The target is an ABM domain-containing protein.

Target sequence: MGTQILTEVAARVDAQREEELLVGFHRLLQGPVPDGLVRTELLRGADGEWRIQTLWASREALDAMRALPEPPAAPSLFRSVGAEPHLAILEVAGQYADPVP

Starting nanobody, numbered sequentially along its chain: QVQLVESGGGLVQAGGSLRLSCAASGSLDTYIFTGWYRQAPGKQRELVAAITVGGSLEYADSVKGRFTLSRDNAKNTVYLQMNSLKPEDTAVYYCNVAGWTQYWGQGTQVTVSS

Backbone model:
Amino acid sequence: MGTQILTEVAARVDAQREEELLVGFHRLLQGPVPDGLVRTELLRGADGEWRIQTLWASREALDAMRALPEPPAAPSLFRSVGAEPHLAILEVAGQYADPVP
Amino acid sequence: QVQLVESGGGLVQAGGSLRLSCAASGSLDTYIFTGWYRQAPGKQRELVAAITVGGSLEYADSVKGRFTLSRDNAKNTVYLQMNSLKPEDTAVYYCNVAGWTQYWGQGTQVTVSS
Repeated sequence: MGTQILTEVAARVDAQREEELLVGFHRLLQGPVPDGLVRTELLRGADGEWRIQTLWASREALDAMRALPEPPAAPSLFRSVGAEPHLAILEVAGQYADPVP
Repeated sequence: QVQLVESGGGLVQAGGSLRLSCAASGSLDTYIFTGWYRQAPGKQRELVAAITVGGSLEYADSVKGRFTLSRDNAKNTVYLQMNSLKPEDTAVYYCNVAGWTQYWGQGTQVTVSS
């Protein structure tokens, strides 16, 4: 299994735009996902901070998505609700997932 | 995967009107952007009009006041009403929807004669 990559897109979202953010993320979940997307989560933080974390199966999967000419979905979603997103790209160095008994 | 079919293009004299239609094979409610792009010969594809999940309408400056984007969700169809057409509006017009990836129609030719 190759090294998995986590992308994190974070932005501050005005309270009156948070419902639009939630609706938009829900729409993304209903559509086809890119090859190699393992999971994605919309996370509410403190003081209007929000994050979209996406786990990619490999660097190659992430690179293929980023090579497309169109803007990526997660930053685009934040911009569509008036926010200014910031991207971080992280390698997964260790992880645990509980295989629910 | 959604399929998009454009129609309504053609030849029209300057000052005339056309209405483009884009029929989607599935619900448009799974996308965060829906709209139209165009590409003239020798130019890059450019945004013409789009609607976001929040309902905001975005138009290229060159078409503001002349073009109107609308949706009919019951028919899974997006329309572009084009009024006061100019020769510089001549292009292939592409329907587009965007989610994790983007999907494009085959395009419909619009030719505006002087």

The structures and the changes in binding all come from computation, not from experiment.

We begin with T101F, in the binder's CDR3, and the modelled interface improves. Threonine makes no lasting contact here, whereas phenylalanine lies against the target's V33, P34 and L68. The ring probably helps by covering a nonpolar patch that threonine cannot reach. This mutant becomes the working design.

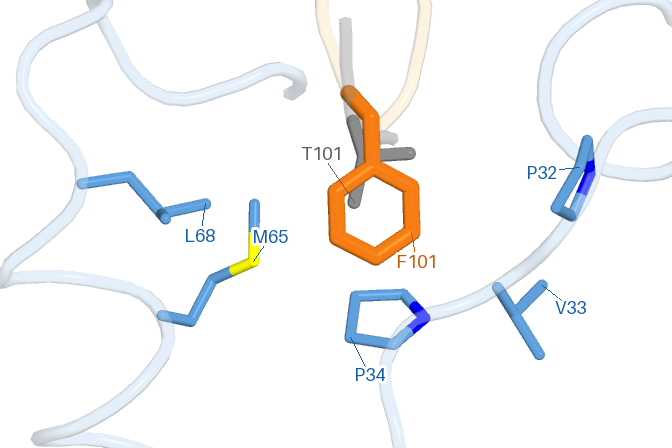
T101F near target P32, V33, P34, M65 and L68, with the old side chain in gray, the new one in orange and the target's residues in blue. In every panel, a dashed line is a polar contact in that particular model; the description keeps to bonds found in a majority of the models.

With T30I, in CDR1, predicted affinity increases. Both side chains rest on the target's Q30, so the contacts alone don't explain the gain, though a wholly nonpolar residue may sit better against the hydrocarbon part of that glutamine. I30 joins F101 in the working design.

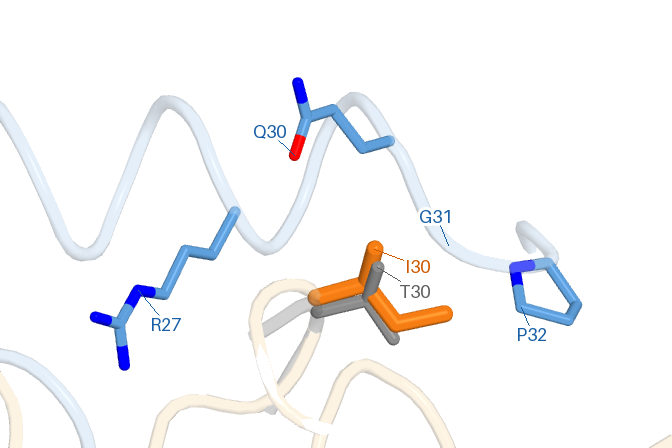
T30I beside target R27, Q30, G31 and P32.

Next is S56G, in CDR2, and computed binding is essentially unchanged. Serine only grazes the target's R17 and E20, and glycine loses even that, which suggests the serine contributes little. We keep the working design as it is.

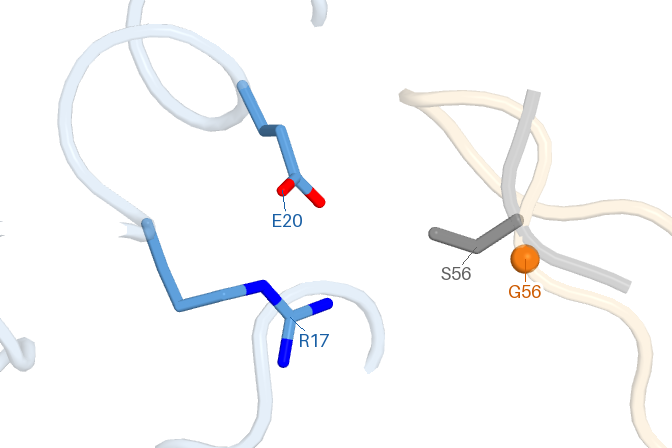
S56G with target R17 and E20.

Back in CDR3 we try G99F, and the modelled interface deteriorates sharply. The binder's glycine lightly brushes target L28 and A73, but with phenylalanine the complex cannot be placed reliably. There may be no room for a ring, or the loop may need glycine's backbone freedom.

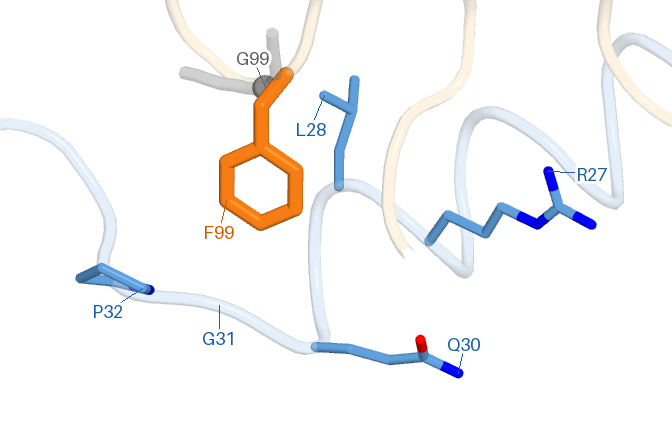
G99F near target R27, L28, Q30, G31 and P32.

For G99Y, at the same position, predicted affinity is far lower. Again no trustworthy arrangement emerges, so adding a hydroxyl rescues nothing. Both results point to a site intolerant of bulky rings, and G99 stays.

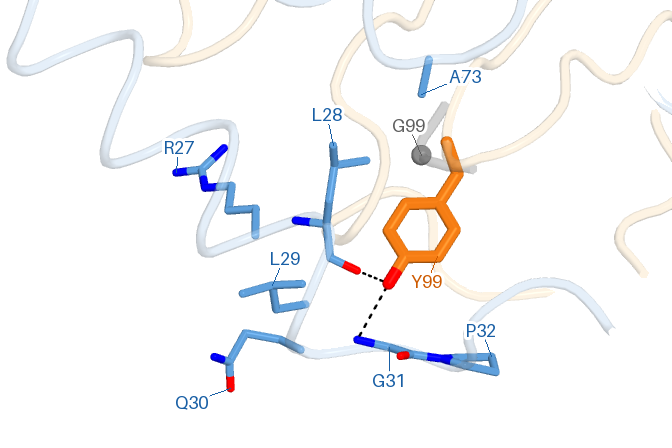
G99Y with target residues R27 through P32 and A73.

Now D29Y, in CDR1: computed binding goes down. Position 29 keeps its backbone hydrogen bond to the target's R27, but the binder's Y31 loses its own, while binder V53 comes to lie against that arginine. Tyrosine may disturb the loop, and it also removes a negative charge from beside a positive one. We keep D29.

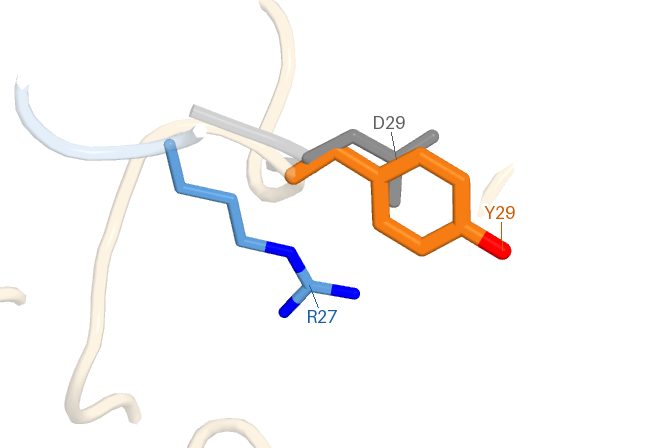
D29Y next to target R27.

When we make I30N, predicted affinity decreases. Asparagine touches the target's Q30 as isoleucine does, and the binder's D29 even gains a salt bridge to target R27. That is evidently not enough, which fits the idea that position 30 prefers a nonpolar side chain.

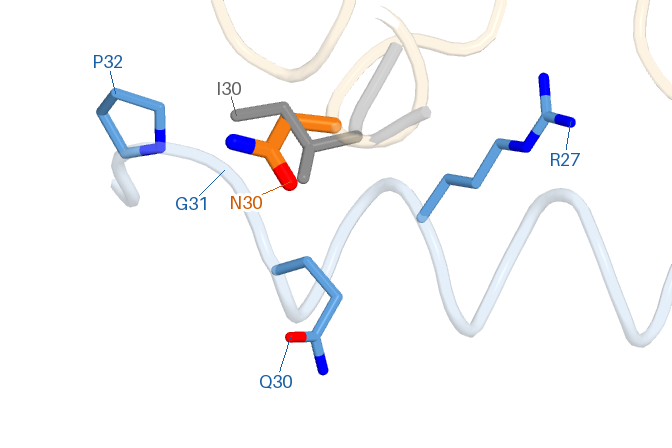
I30N among target R27, Q30, G31 and P32.

The double mutant F33L/F101L leaves predicted affinity about where it was. In CDR1, the binder's F33 lies on target S76 and S80, while leucine only skims S80. In CDR3, F101 covers target V33, P34, M65 and L68 in the working design, and leucine holds only P34. Meanwhile the binder's W100 picks up target T40. The thinner contacts don't account for the level result, and we cannot separate the two mutations. Neither is carried forward.

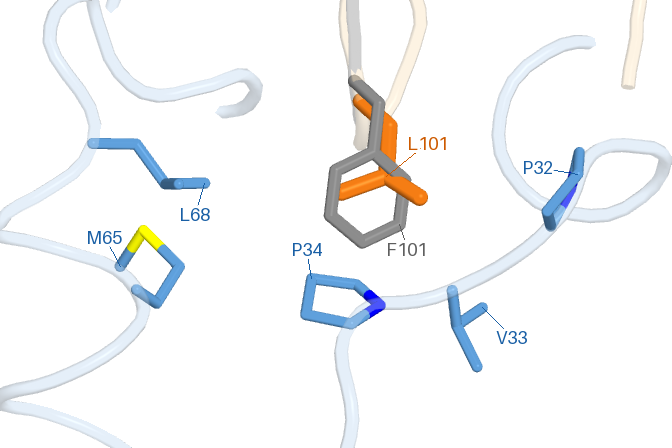
F101L, from the double mutant, with target P32, V33, P34, M65 and L68.

Turning to I32R, in CDR1, we see computed binding go down steeply. Isoleucine nestles against the target's G24, L28, S76 and L77, whereas the arginine mutant has no dependable docked structure. A long, charged side chain is probably hard to bury on this largely nonpolar surface between helices, so I32 remains.

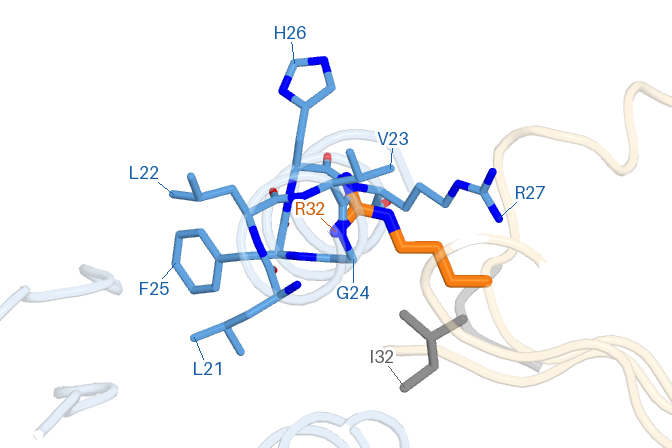
I32R laid onto the earlier design's pose, with target residues L21 through R27.

With I30T/G54Y, the modelled interface deteriorates markedly. The restored threonine still touches target Q30. In CDR2, glycine hardly reaches target E20, while tyrosine lies on E19, E20 and V23 and hydrogen-bonds to E19. Undoing T30I probably costs something, and tyrosine may strain the loop despite its new contacts, but we cannot apportion the loss. Both mutations are dropped.

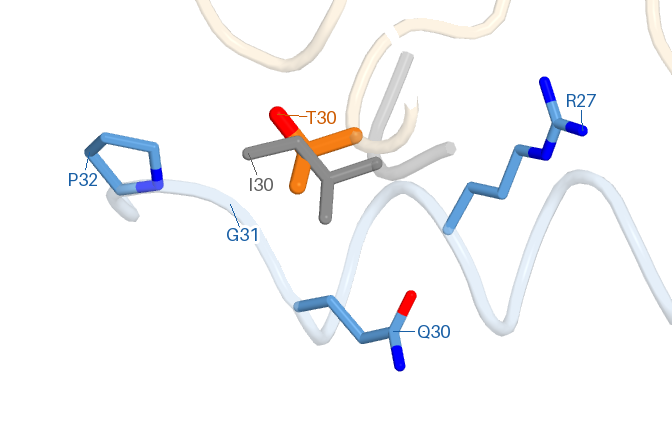
I30T, from the double mutant, beside target R27, Q30, G31 and P32.

The pair V53L/Q102L gives lower predicted affinity. In CDR2, valine sits on the target's E20, V23 and G24, while leucine shifts to G24 and S80, and binder G54 gains a backbone hydrogen bond to E20. In CDR3, leucine keeps the glutamine's contact with target E70 and adds P71, but the binder's framework residue W104 loses its hydrogen bond to E70. Either rearrangement could be responsible, and the working design takes neither mutation.

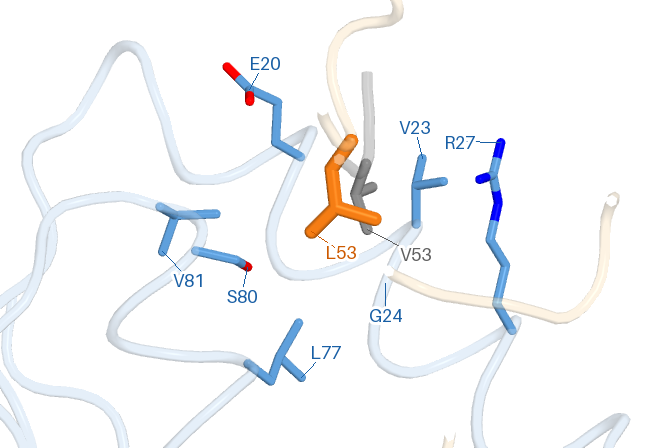
V53L, from the double mutant, with target E20, V23, G24, R27, L77, S80 and V81.

We return to CDR1 for I30E, and computed binding goes down. Glutamate touches the target's G31 as well as Q30, yet forms no salt bridge. Like threonine and asparagine, it is more polar than isoleucine, and may be more costly to shield from water. I30 stays.

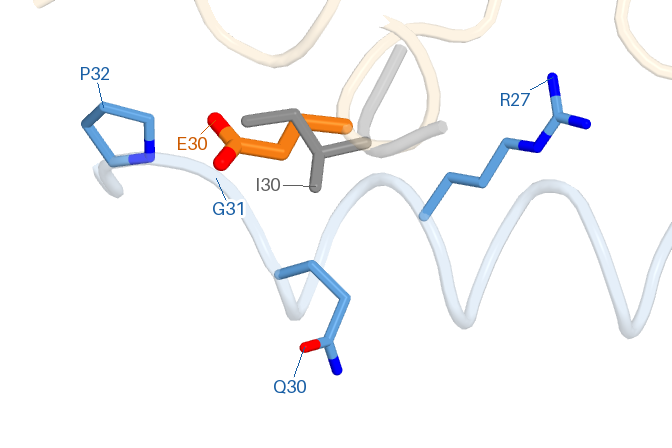
I30E near target R27, Q30, G31 and P32.

For W100Y, in CDR3, predicted affinity decreases. Both rings lie among the target's L28, V33, P34, L37 and A73, but only tryptophan hydrogen-bonds to the backbone of L28. Its indole offers a broad nonpolar face and an NH donor together, and this pocket seems to favor that combination. We retain W100.

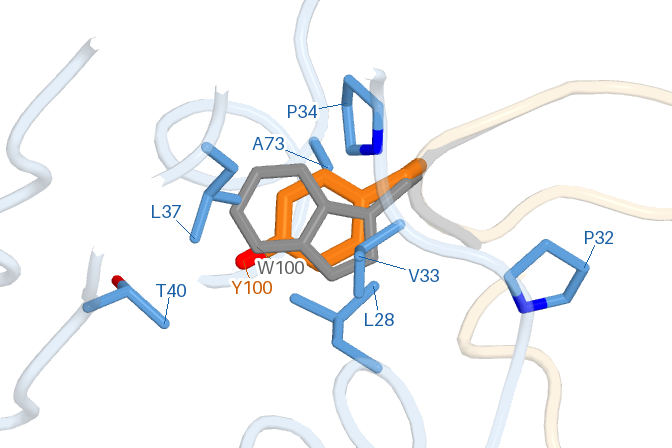
W100Y amid target L28, P32, V33, P34, L37, T40 and A73.

Next door, with F101R, the modelled interface deteriorates. Arginine keeps the contact with target L68 and forms a salt bridge to E70, and binder W100 gains target T40, but position 101 gives up V33, P34 and M65. An exposed charge pair appears to be a poor trade for that nonpolar contact, so the mutant is set aside.

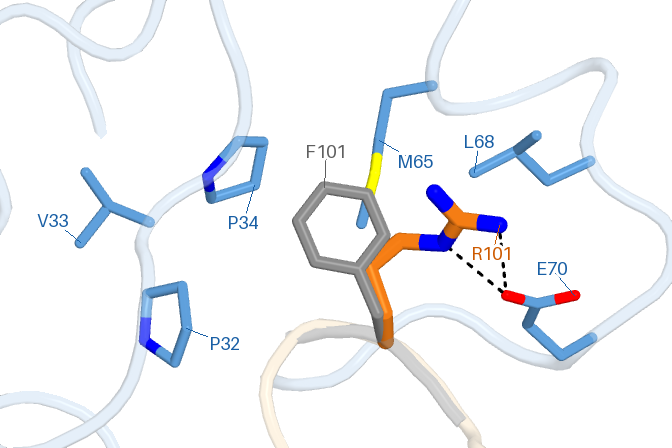
F101R with target P32, V33, P34, M65, L68 and E70.

The mutation I32T, in CDR1, makes computed binding go down. Threonine still meets the target's G24 and L28 but falls short of S76 and L77. Taken with I32R, this suggests that the site wants a nonpolar side chain long enough to span both helices. We keep isoleucine.

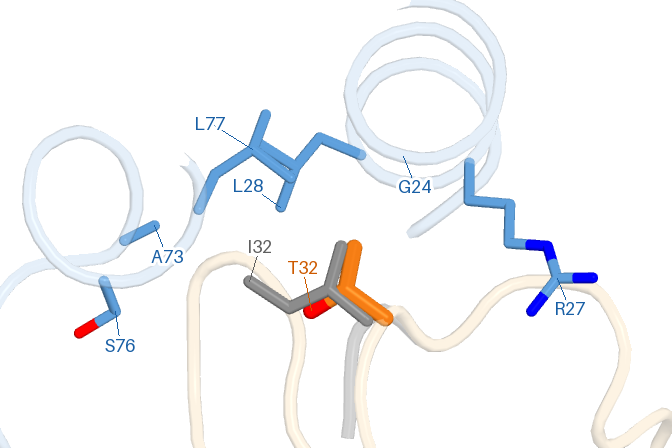
I32T near target G24, R27, L28, A73, S76 and L77.

With F101W, predicted affinity is lower. Tryptophan keeps target P34, M65 and L68, exchanges V33 for P32, and hydrogen-bonds to the P32 backbone. Binder W100 again reaches target T40. These contacts don't explain the decline, though the larger ring may fit less comfortably. F101 remains in the working design.

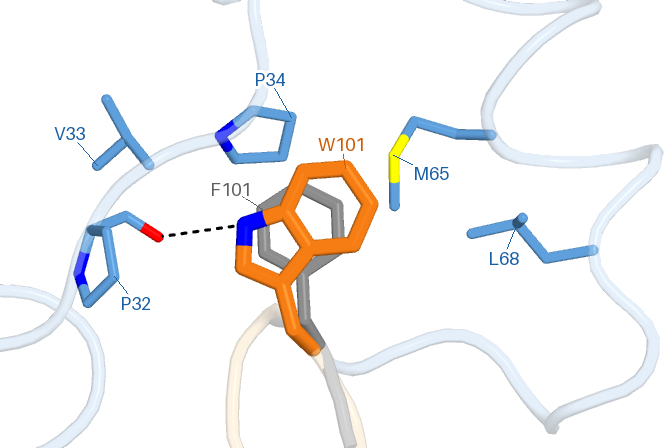
F101W against target P32, V33, P34, M65 and L68.

Now we make Y31W/S56R, and computed binding goes up. In CDR1, tryptophan preserves the backbone hydrogen bond to target R27 and adds contact with P32. In CDR2, arginine lies along target R17 and E20, which serine only grazed, and forms a salt bridge with E20, although it also sits near the positive charge of R17. Elsewhere, binder W100 gains target T40 and W56, while binder I32 loses S76. Either mutation, or both, could supply the gain, and we carry them forward together.

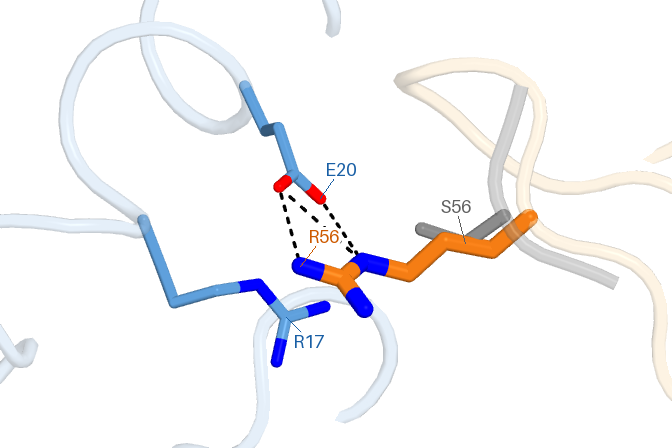
S56R, from the double mutant, with target R17 and E20.

The best design overall is therefore T30I/Y31W/S56R/T101F. Its predicted affinity is far higher than that of the starting nanobody, and its interface is modelled with confidence.

Final sequence: QVQLVESGGGLVQAGGSLRLSCAASGSLDIWIFTGWYRQAPGKQRELVAAITVGGRLEYADSVKGRFTLSRDNAKNTVYLQMNSLKPEDTAVYYCNVAGWFQYWGQGTQVTVSS

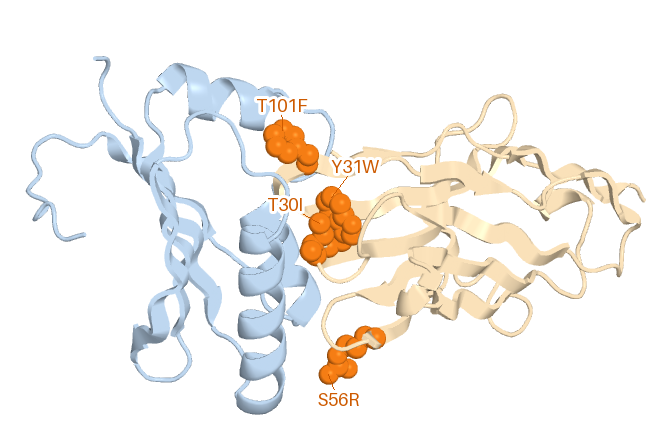
The whole final complex, with the target in pale blue, the binder in pale orange and the side chains that differ from the start as orange spheres.

So what does this target want? The predictions favor a nonpolar core built on three binder positions. Tryptophan at 100 fills the pocket around target L28, V33, P34 and L37 and bonds to the L28 backbone. Phenylalanine at 101 covers target P34, M65 and L68, and isoleucine at 32 spans target G24, L28 and L77.

Around that core, they favor isoleucine at binder position 30 and a CDR1 that keeps its backbone hydrogen bonds from D29 and position 31 to target R27. Binder W31 on target P32 and binder R56 against target E20 are favored as a pair. The preferred design also retains binder V53 on the target's E20 helix, and binder Q102 and W104 at target E70.

The predictions argue against bulky rings at binder position 99, polar or charged residues at 30 and 32, tyrosine at 29 or 100, and arginine or tryptophan at 101. Several mutants gain a hydrogen bond or salt bridge and still lose predicted affinity, so such bonds look most promising when the nonpolar fit is preserved.